Client: The target is a cysteine hydrolase from Pseudomonadota: MSRRALLVIDVQNDYIDGPFRITYPAVNDSLPKIAAAMDAATAHGIPVVVVQHSSTMDSPIFRPGSHGWENHPTVASRPAQLQIEKKLASALAGTGLDDWLREREIDTLTLVGYMTHNCIDSTARDAAHRGYQVEVLSDATGSLPYAHERGQADGQTLHQTTLTVLHTAFALVLPQAEWQAALEGAPLPARSNVFSANQAALALQLA
The starting Fv, with HC and LC each numbered sequentially, is: VH: EVKLQESGPSLVKPSQTLSLTCSVTGDSITRDHWSWIRQFPGNRLEYMGFVLYNGSTTYNPSLKSRISITRDTSKNQYYLDLNSVTTEDTAVYYCANIPNDYWGQGTTVTVSS VL: DIELTQSPATLSVTPGNSVSISCRASQSVEYDMYVSSFFWYQQKSHESPRLLIKYVDELESGIPSRFSGSGSGTDFTLSINSVETEDLAVYFCQQEHDYLLTFGGGTKLEIK

The predicted pose of the binder on its target:
């Protein structure tokens, strides 16, 4: 059927105990889901790719060599077939990952990690445009709030809105447990589409 | 309080190796990166290179054939060796931890016969 | 590597007037999605450089509010509102890209 790789994206300490903390879903809920995805991938012979983000050498977050830059023990204690560094939002941009995946005839990427609205979102869209099937494990990702002169949104809004959009075109969004059940023989749930999602929203009077 | 202090010779003859030591107290050189920067007469600053948290090094390409930066984590020191010096290497040499704005006082090295 | 060109090389000002120092990068320094690694330093006679402005526009702790930074892409400015006699120094811009730090040539601020 599908030839999967699990991409574990930016599960790093600055999101957990640093100045750039994930707020939704709580990391105490998402970290176990990331662990379960990694364990399930290993048990089913699915390659695990650990992606680590590096900012500049003088950054307040993800500075190479800092505690905040290190992978969280949840990820660092588990086996991986590849570990890569990235400096852009997409894990496929400038990393050589696309070549590594193609050499292994990988056609499906399952995404877990942070942030839902940034590196997960960017990677999912980039992968979809490169021809991959994309799965995003909704409870194994997470977001944090923004505020600036053009608007504001809390972590829950960024997380849920991003996943709502992804599920219409770019990725199958599903919880970790449903994904694991599919590895064990259950049918995958269907993705939505742009038109059906819009029509369903009008029926609910969301305008 | 973090302090960086340069030590080494103030006079080096042309074609010799310039060797300097940076002694660090108040922080561990196994965190962040630790650099050498020099300042020529006329104020121009030049980044020379640094040693990373894991001991790997990165050098300014203009110096790559002549420069070596090493460290001794048990002494919390890191070192500069600059080979085949000329009078154009006369400068004030600083050690620095750029992310936290920690600089040594600088040591003047003159390359002269 | 990214070259930084500062202008002017020397600036002479009467206390109370405002000045601007320009720094132009040979290519954009907005390559990191979290921060722009662009900085301004002050160096007084017989002293080590001292950080003034970090990440383009963030004032370092303890630096007077008359100093400010601005800019984007390739063009950056250090502004000093109402220059004081203690501001006599050389000012440098600095950036980091791919583990290579580069500095501008410096601007000497003279007080009339």
């Amino acid at each position: 059927m599908s030839r999967r790789a699990l991409l574990v994206i930016d599960v790093q300490n600055d999101y957990i105990d640093g100045p750039f903390r994930i707020t939704y879903p709580a990391v105490n809920d998402s970290l176990p889901k990331i662990a379960a995805a990694m364990d399930a991938a290993t048990a089913h012979g699915i390659p695990v790719v650990v992606v680590q983000h590096s900012s500049t050498m003088d950054s307040p977050i993800f500075r190479p060599g800092s505690h905040g830059w290190e992978n969280h023990p949840t990820v660092a204690s588990r086996p991986a077939q590849l570990q890569i560094e990235k400096k852009l939002a997409s894990a496929l941009a400038g990393t050589g990952l696309d070549d590594w995946l193609r050499e292994r005839e990988i056609d499906t990427l399952t995404l877990v990690g942070y942030m839902t609205h940034n590196c997960i979102d960017s990677t999912a869209r980039d992968a979809a445009h490169r021809g991959y099937q994309v799965e995003v494990l909704s409870d194994a990702t997470g977001s944090l709030p923004y505020a600036h002169e053009r608007g504001q949104a809390d972590g829950q809004t960024l997380h849920q809105t991003t996943l709502t959009v992804l599920h219409t075109a770019f990725a199958l969004v599903l919880p970790q447990a449903e994904w694991q059940a599919a590895l064990e023989g259950a049918p995958l749930p269907a993705r939505s589409n742009v038109f059906s999602a819009n029509q369903a929203a009008l029926a609910l009077q969301l305008a | 309080e973090v302090k960086l202090q340069e030590s080494g010779p103030s006079l080096v003859k042309p074609s010799q190796t310039l060797s300097l030591t940076c002694s660090v107290t108040g922080d561990s050189i196994t965190r962040d990166h630790w650099s050498w920067i020099r300042q020529f007469p006329g104020n121009r600053l030049e980044y020379m290179g640094f040693v990373l948290y894991n001991g790997s090094t990165t050098y300014n390409p203009s110096l790559k054939s002549r420069i070596s930066i090493t460290r001794d984590t048990s002494k919390n020191q890191y070192y500069l060796d600059l080979n085949s010096v000329t009078t154009e290497d006369t400068a004030v040499y600083y050690c620095a931890n750029i992310p936290n704005d920690y600089w040594g006082q600088g040591t003047t090295v003159t390359v002269s016969s | 590597d990214i070259e930084l060109t500062q202008s002017p090389a020397t600036l002479s000002v009467t206390p109370g007037n405002s000045v601007s120092i320009s720094c132009r990068a040979s290519q954009s320094v907005e390559y990191d999605m979290y921060v722009s690694s662009f900085f301004w330093y002050q160096q007084k006679s017989h002293e080590s450089p001292r950080l003034l402005i970090k990440y383009v526009d963030e004032l370092e702790s303890g630096i007077p509010s008359r100093f400010s930074g601005s800019g984007s892409g390739t063009d950056f400015t250090l502004s000093i509102n109402s220059v004081e006699t203690e501001d006599l120094a050389v000012y440098f811009c600095q950036q980091e890209h791919d583990y290579l730090l580069t500095f501008g040539g410096g601007t000497k601020l003279e007080i009339k």

Consultant: Every structure and binding effect here is computed from modelled interfaces, not measured.

Client: What does LC Y55D do? This CDR-L2 tyrosine hydrogen-bonds to the target's D58 backbone and rests against P60.

Consultant: Predicted binding is about unchanged, so the parent stays. The aspartate makes no lasting contact, suggesting the tyrosine is dispensable here.

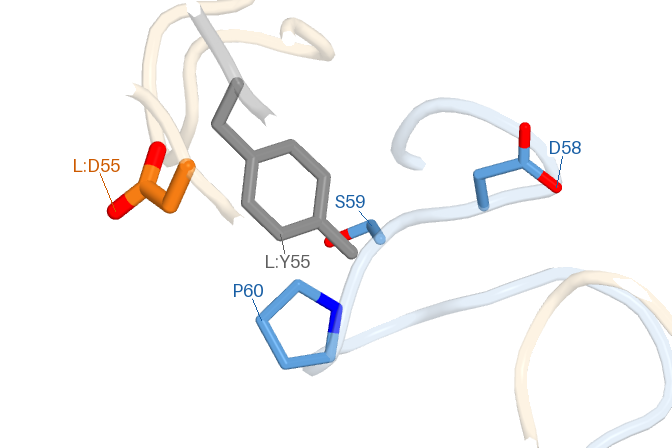
LC Y55D near target D58 and P60, with the old side chain gray, the new orange and target residues blue. In every panel, a dashed line is a polar contact in that particular model; only those that persist from model to model count as bonds in the text.

Client: And LC D32E, in CDR-L1? The aspartate hydrogen-bonds to target S55 and touches T56.

Consultant: It is predicted to bind worse. No reliable pose emerges, so it is only a guess that the longer side chain fits poorly.

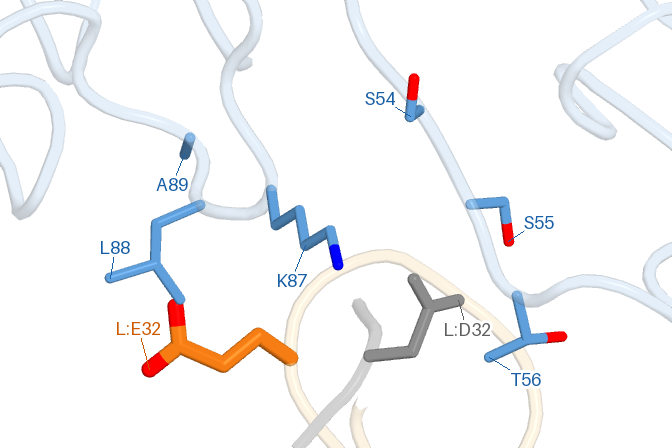
LC D32E, overlaid on the parent's pose, near target S55 and T56.

Client: HC P99 in CDR-H3 lies against target D58 and R63. What about P99H?

Consultant: That swap is expected to enhance affinity and joins the parent. Histidine keeps both contacts and hydrogen-bonds to R63 and the D58 backbone. Proline's side chain cannot form such bonds, which probably explains the gain.

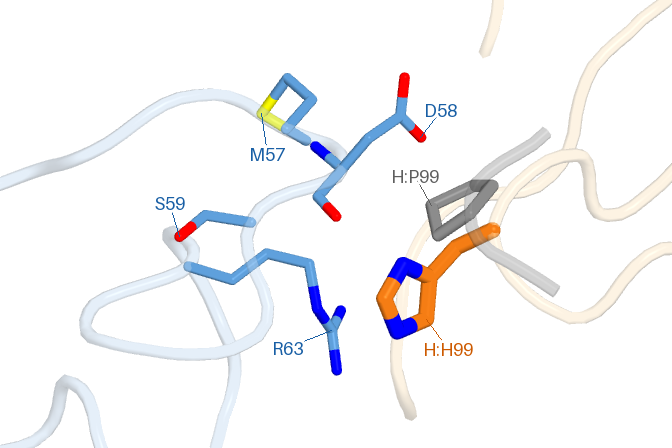
HC P99H beside target D58 and R63.

Client: Suppose we combine HC F50V, HC I98T and LC Y55W. Respectively, the old residues touch target M57, graze D58, and bond to D58's backbone while contacting P60.

Consultant: This variant is a better predicted binder, and all three carry forward. Valine still meets M57, tryptophan keeps the backbone bond and P60 contact, and threonine hydrogen-bonds to D58. A hydroxyl plausibly suits that carboxylate, but no swap can be credited alone.

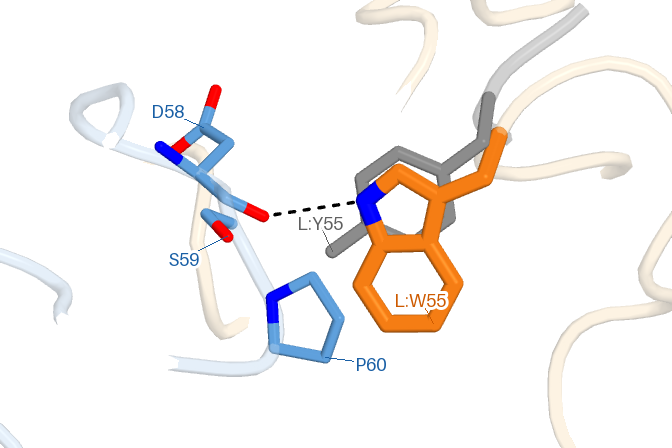
LC Y55W beside target D58, S59 and P60.

Client: How about LC Y34F? The tyrosine bonds to target Y15 and nestles among F20, H53, I61 and F62.

Consultant: Expected affinity hardly moves, and the parent stands. Phenylalanine loses the Y15 bond but keeps the packing, so the ring seems to matter more than the hydroxyl.

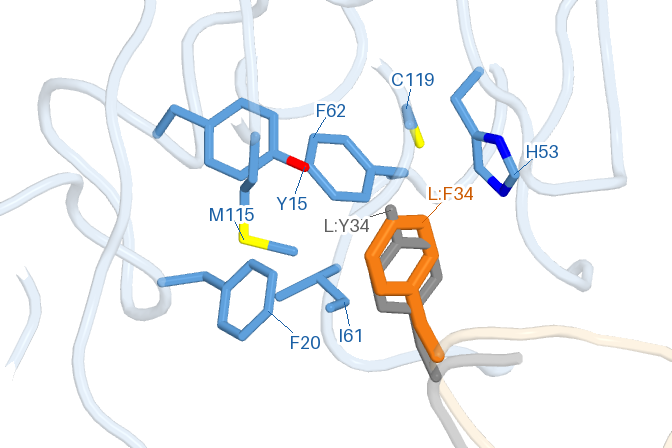
LC Y34F among target Y15, F20, H53, I61 and F62.

Client: Consider LC M33F, Y34V, E96Y and Y99F. LC M33 touches target H53, L88 and A89, and LC Y34 occupies that hydrophobic patch. LC E96 bonds to the target's M57 and D58 backbone, and LC Y99 to K87.

Consultant: The set is predicted to bind far worse, with no trustworthy pose. Losing the ring at LC 34 or those hydrogen bonds could be responsible.

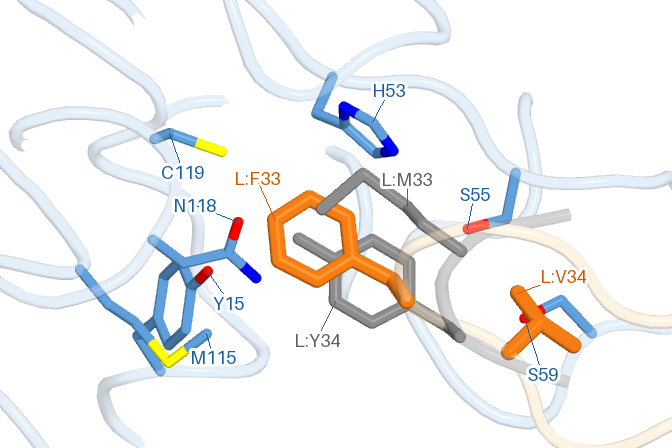
LC M33F and Y34V near target Y15, H53 and N118.

Client: What of HC Y53F with LC Y34F, S37R and Y99W? HC Y53 lies against target P64, G65 and W69, LC S37 bonds to T56, and the LC tyrosines bond to Y15 and K87.

Consultant: Together they are predicted to bind better and become the parent. HC F53 keeps its contacts, LC F34 meets target H53, S55, I61 and F62, and LC R37 lies against D58. LC W99 spans T56, M57 and P64, while LC D98 gains a salt bridge to K87. Broader packing may outweigh the lost hydrogen bonds, including HC T98's to D58. Only LC Y34F has a solo comparison, and it is neutral.

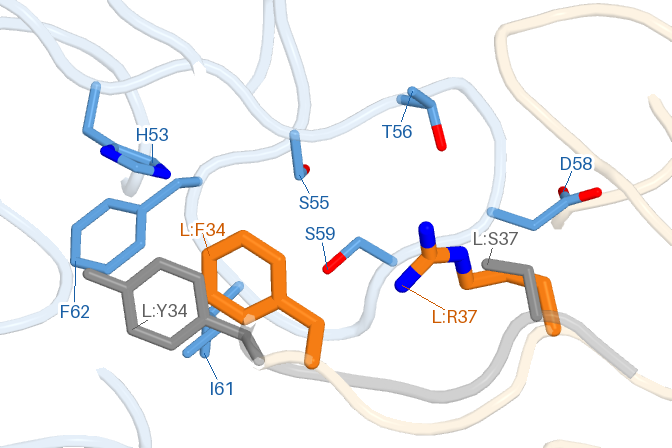
LC Y34F and S37R near target H53, D58, I61 and F62.

Client: Take HC R31N, HC H99R and LC M33Q. HC R31 skims target G65, HC H99 bonds to R63, and LC M33 touches A89.

Consultant: These are expected to reduce affinity sharply. The new asparagine and glutamine only brush the target, and the arginine loses the R63 bond while placing positive charge beside it. Repulsion is plausible, though not isolated.

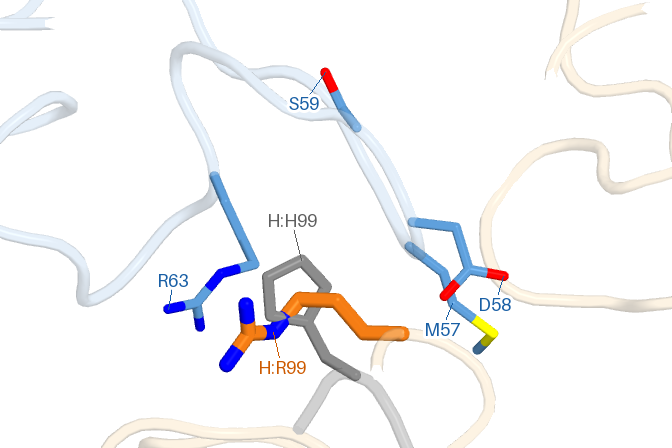
HC H99R beside target D58 and R63.

Client: LC F39 sits against target D58. What happens with F39R?

Consultant: It is predicted to bind about equally, so phenylalanine stays. Arginine forms a salt bridge with D58, but the cost of burying charge may cancel the benefit.

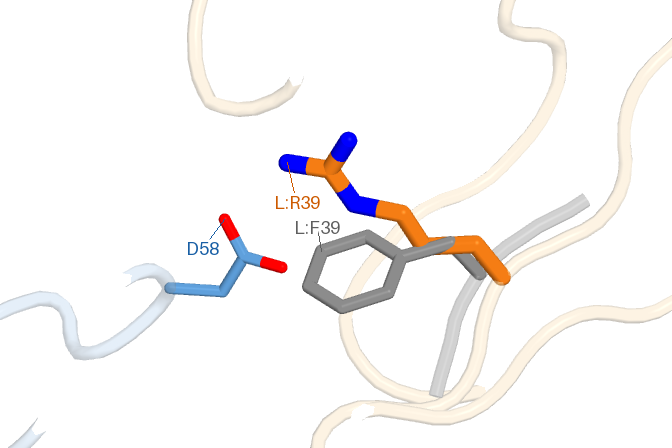
LC F39R beside target D58.

Client: And HC H33F and F53N with LC M33Y and W99M? HC H33 touches target M57 and bonds to P64's backbone. HC F53 covers P64, G65 and W69, LC M33 meets A89, and LC W99 spans T56, M57 and P64.

Consultant: That makes a much poorer predicted binder, without a dependable pose. Giving up a backbone bond and aromatic packing around P64 may be the cause.

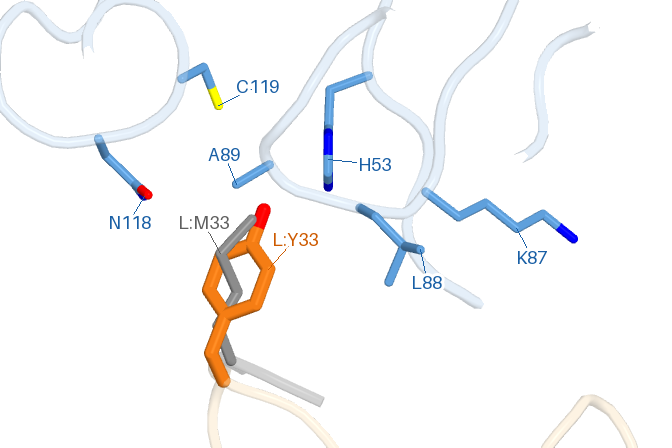
LC M33Y near target H53, L88 and A89.

Client: What about HC D32T and N97T with LC F34L and R37N? HC D32 forms a salt bridge with target R63, and HC N97 has no stable contact. LC F34 lies by target I61 and F62, and LC R37 by D58.

Consultant: Predicted binding is far worse, and the pose is uncertain. Removing R63's charge partner and the ring at LC 34 are both plausible reasons.

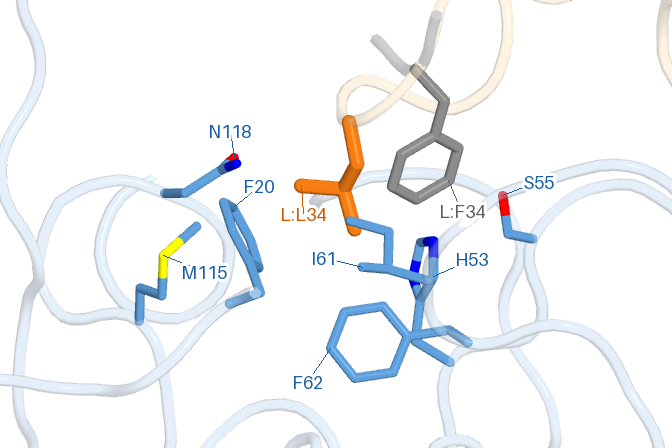
LC F34L near target H53, I61 and F62.

Client: LC L101 in CDR-L3 touches target M57. How does L101A fare?

Consultant: This single swap is expected to reduce affinity greatly. Alanine falls short of M57, HC V50 loses M57 too, and LC E96 loses its D58 backbone bond. Leucine probably completes a pocket that positions the methionine and its loop.

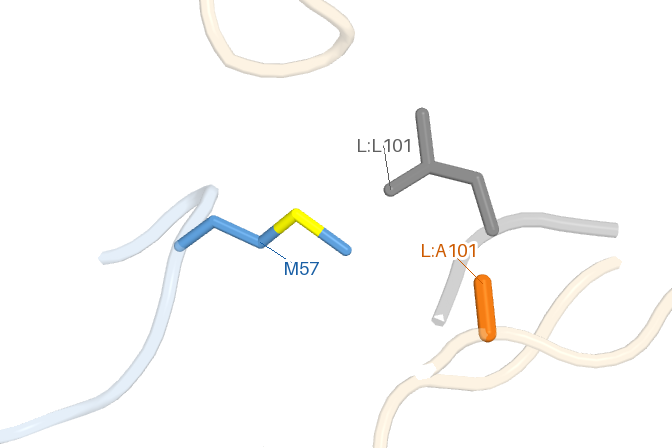
LC L101A beside target M57.

Client: Now HC F53L with LC F34Y and F39L? These rings contact, respectively, the target's P64, G65 and W69; H53, S55, I61 and F62; and D58.

Consultant: The variant is predicted to bind much worse. HC L53 retains only P64, LC L39 hardly reaches D58, and LC Y34 bonds to target H53 but loses F62. Since tyrosine is tolerated at LC 34 in an earlier parent, the leucines are likelier causes.

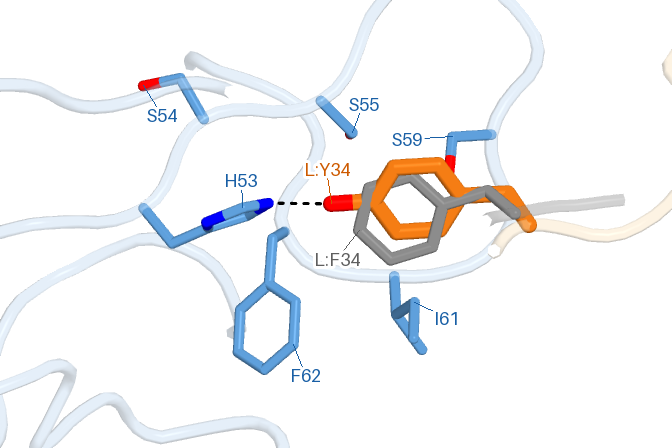
LC F34Y near target H53, S55, I61 and F62.

Client: And HC T98R with LC F39N, Q94R and L101I? HC T98 and LC Q94 graze target D58, LC F39 rests on it, and LC L101 meets M57.

Consultant: It is a far poorer predicted binder, with no convincing pose. The arginines may crowd D58, or isoleucine may distort the M57 pocket.

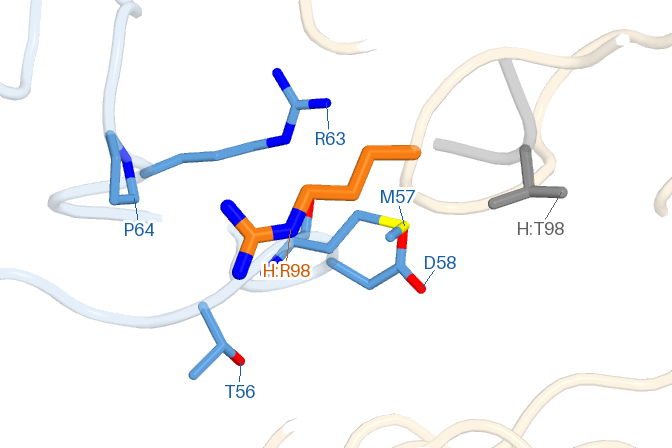
HC T98R, overlaid on the parent's pose, near target M57, D58 and R63.

Client: Which design comes out best?

Consultant: The one carrying HC F50V, Y53F, I98T and P99H with LC Y34F, S37R, Y55W and Y99W. It has a confidently modelled interface and is predicted to bind far better than the start: VH: EVKLQESGPSLVKPSQTLSLTCSVTGDSITRDHWSWIRQFPGNRLEYMGVVLFNGSTTYNPSLKSRISITRDTSKNQYYLDLNSVTTEDTAVYYCANTHNDYWGQGTTVTVSS VL: DIELTQSPATLSVTPGNSVSISCRASQSVEYDMFVSRFFWYQQKSHESPRLLIKWVDELESGIPSRFSGSGSGTDFTLSINSVETEDLAVYFCQQEHDWLLTFGGGTKLEIK

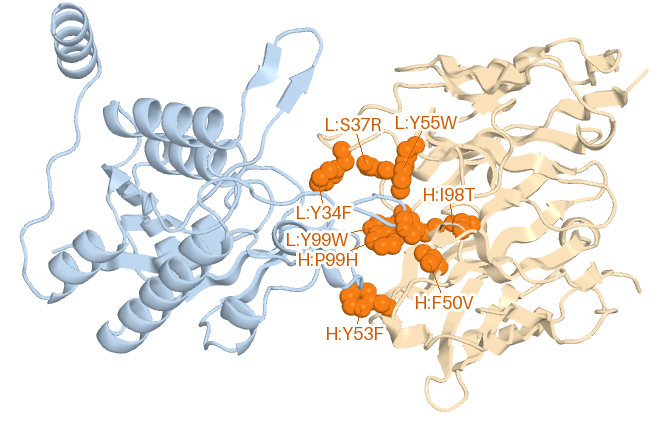
The final complex, with the target pale blue, the binder pale orange and changed side chains as orange spheres.

Client: So what does this target want?

Consultant: The predictions favor enclosing target M57 with HC H33, HC V50, LC W99 and especially LC L101. Target R63 suits an acid at HC 32 and a hydrogen-bonding histidine at HC 99, while LC E96 and W55 bond to D58's backbone and LC D98 pairs with K87. Aromatic rings appear preferred at HC 53, against target P64 and W69, and LC 34, against I61 and F62.

The predictions argue against shrinking LC L101 or lengthening LC D32 and, less certainly, against removing those rings or putting positive charge beside R63. An added salt bridge to D58 brings no expected gain by itself.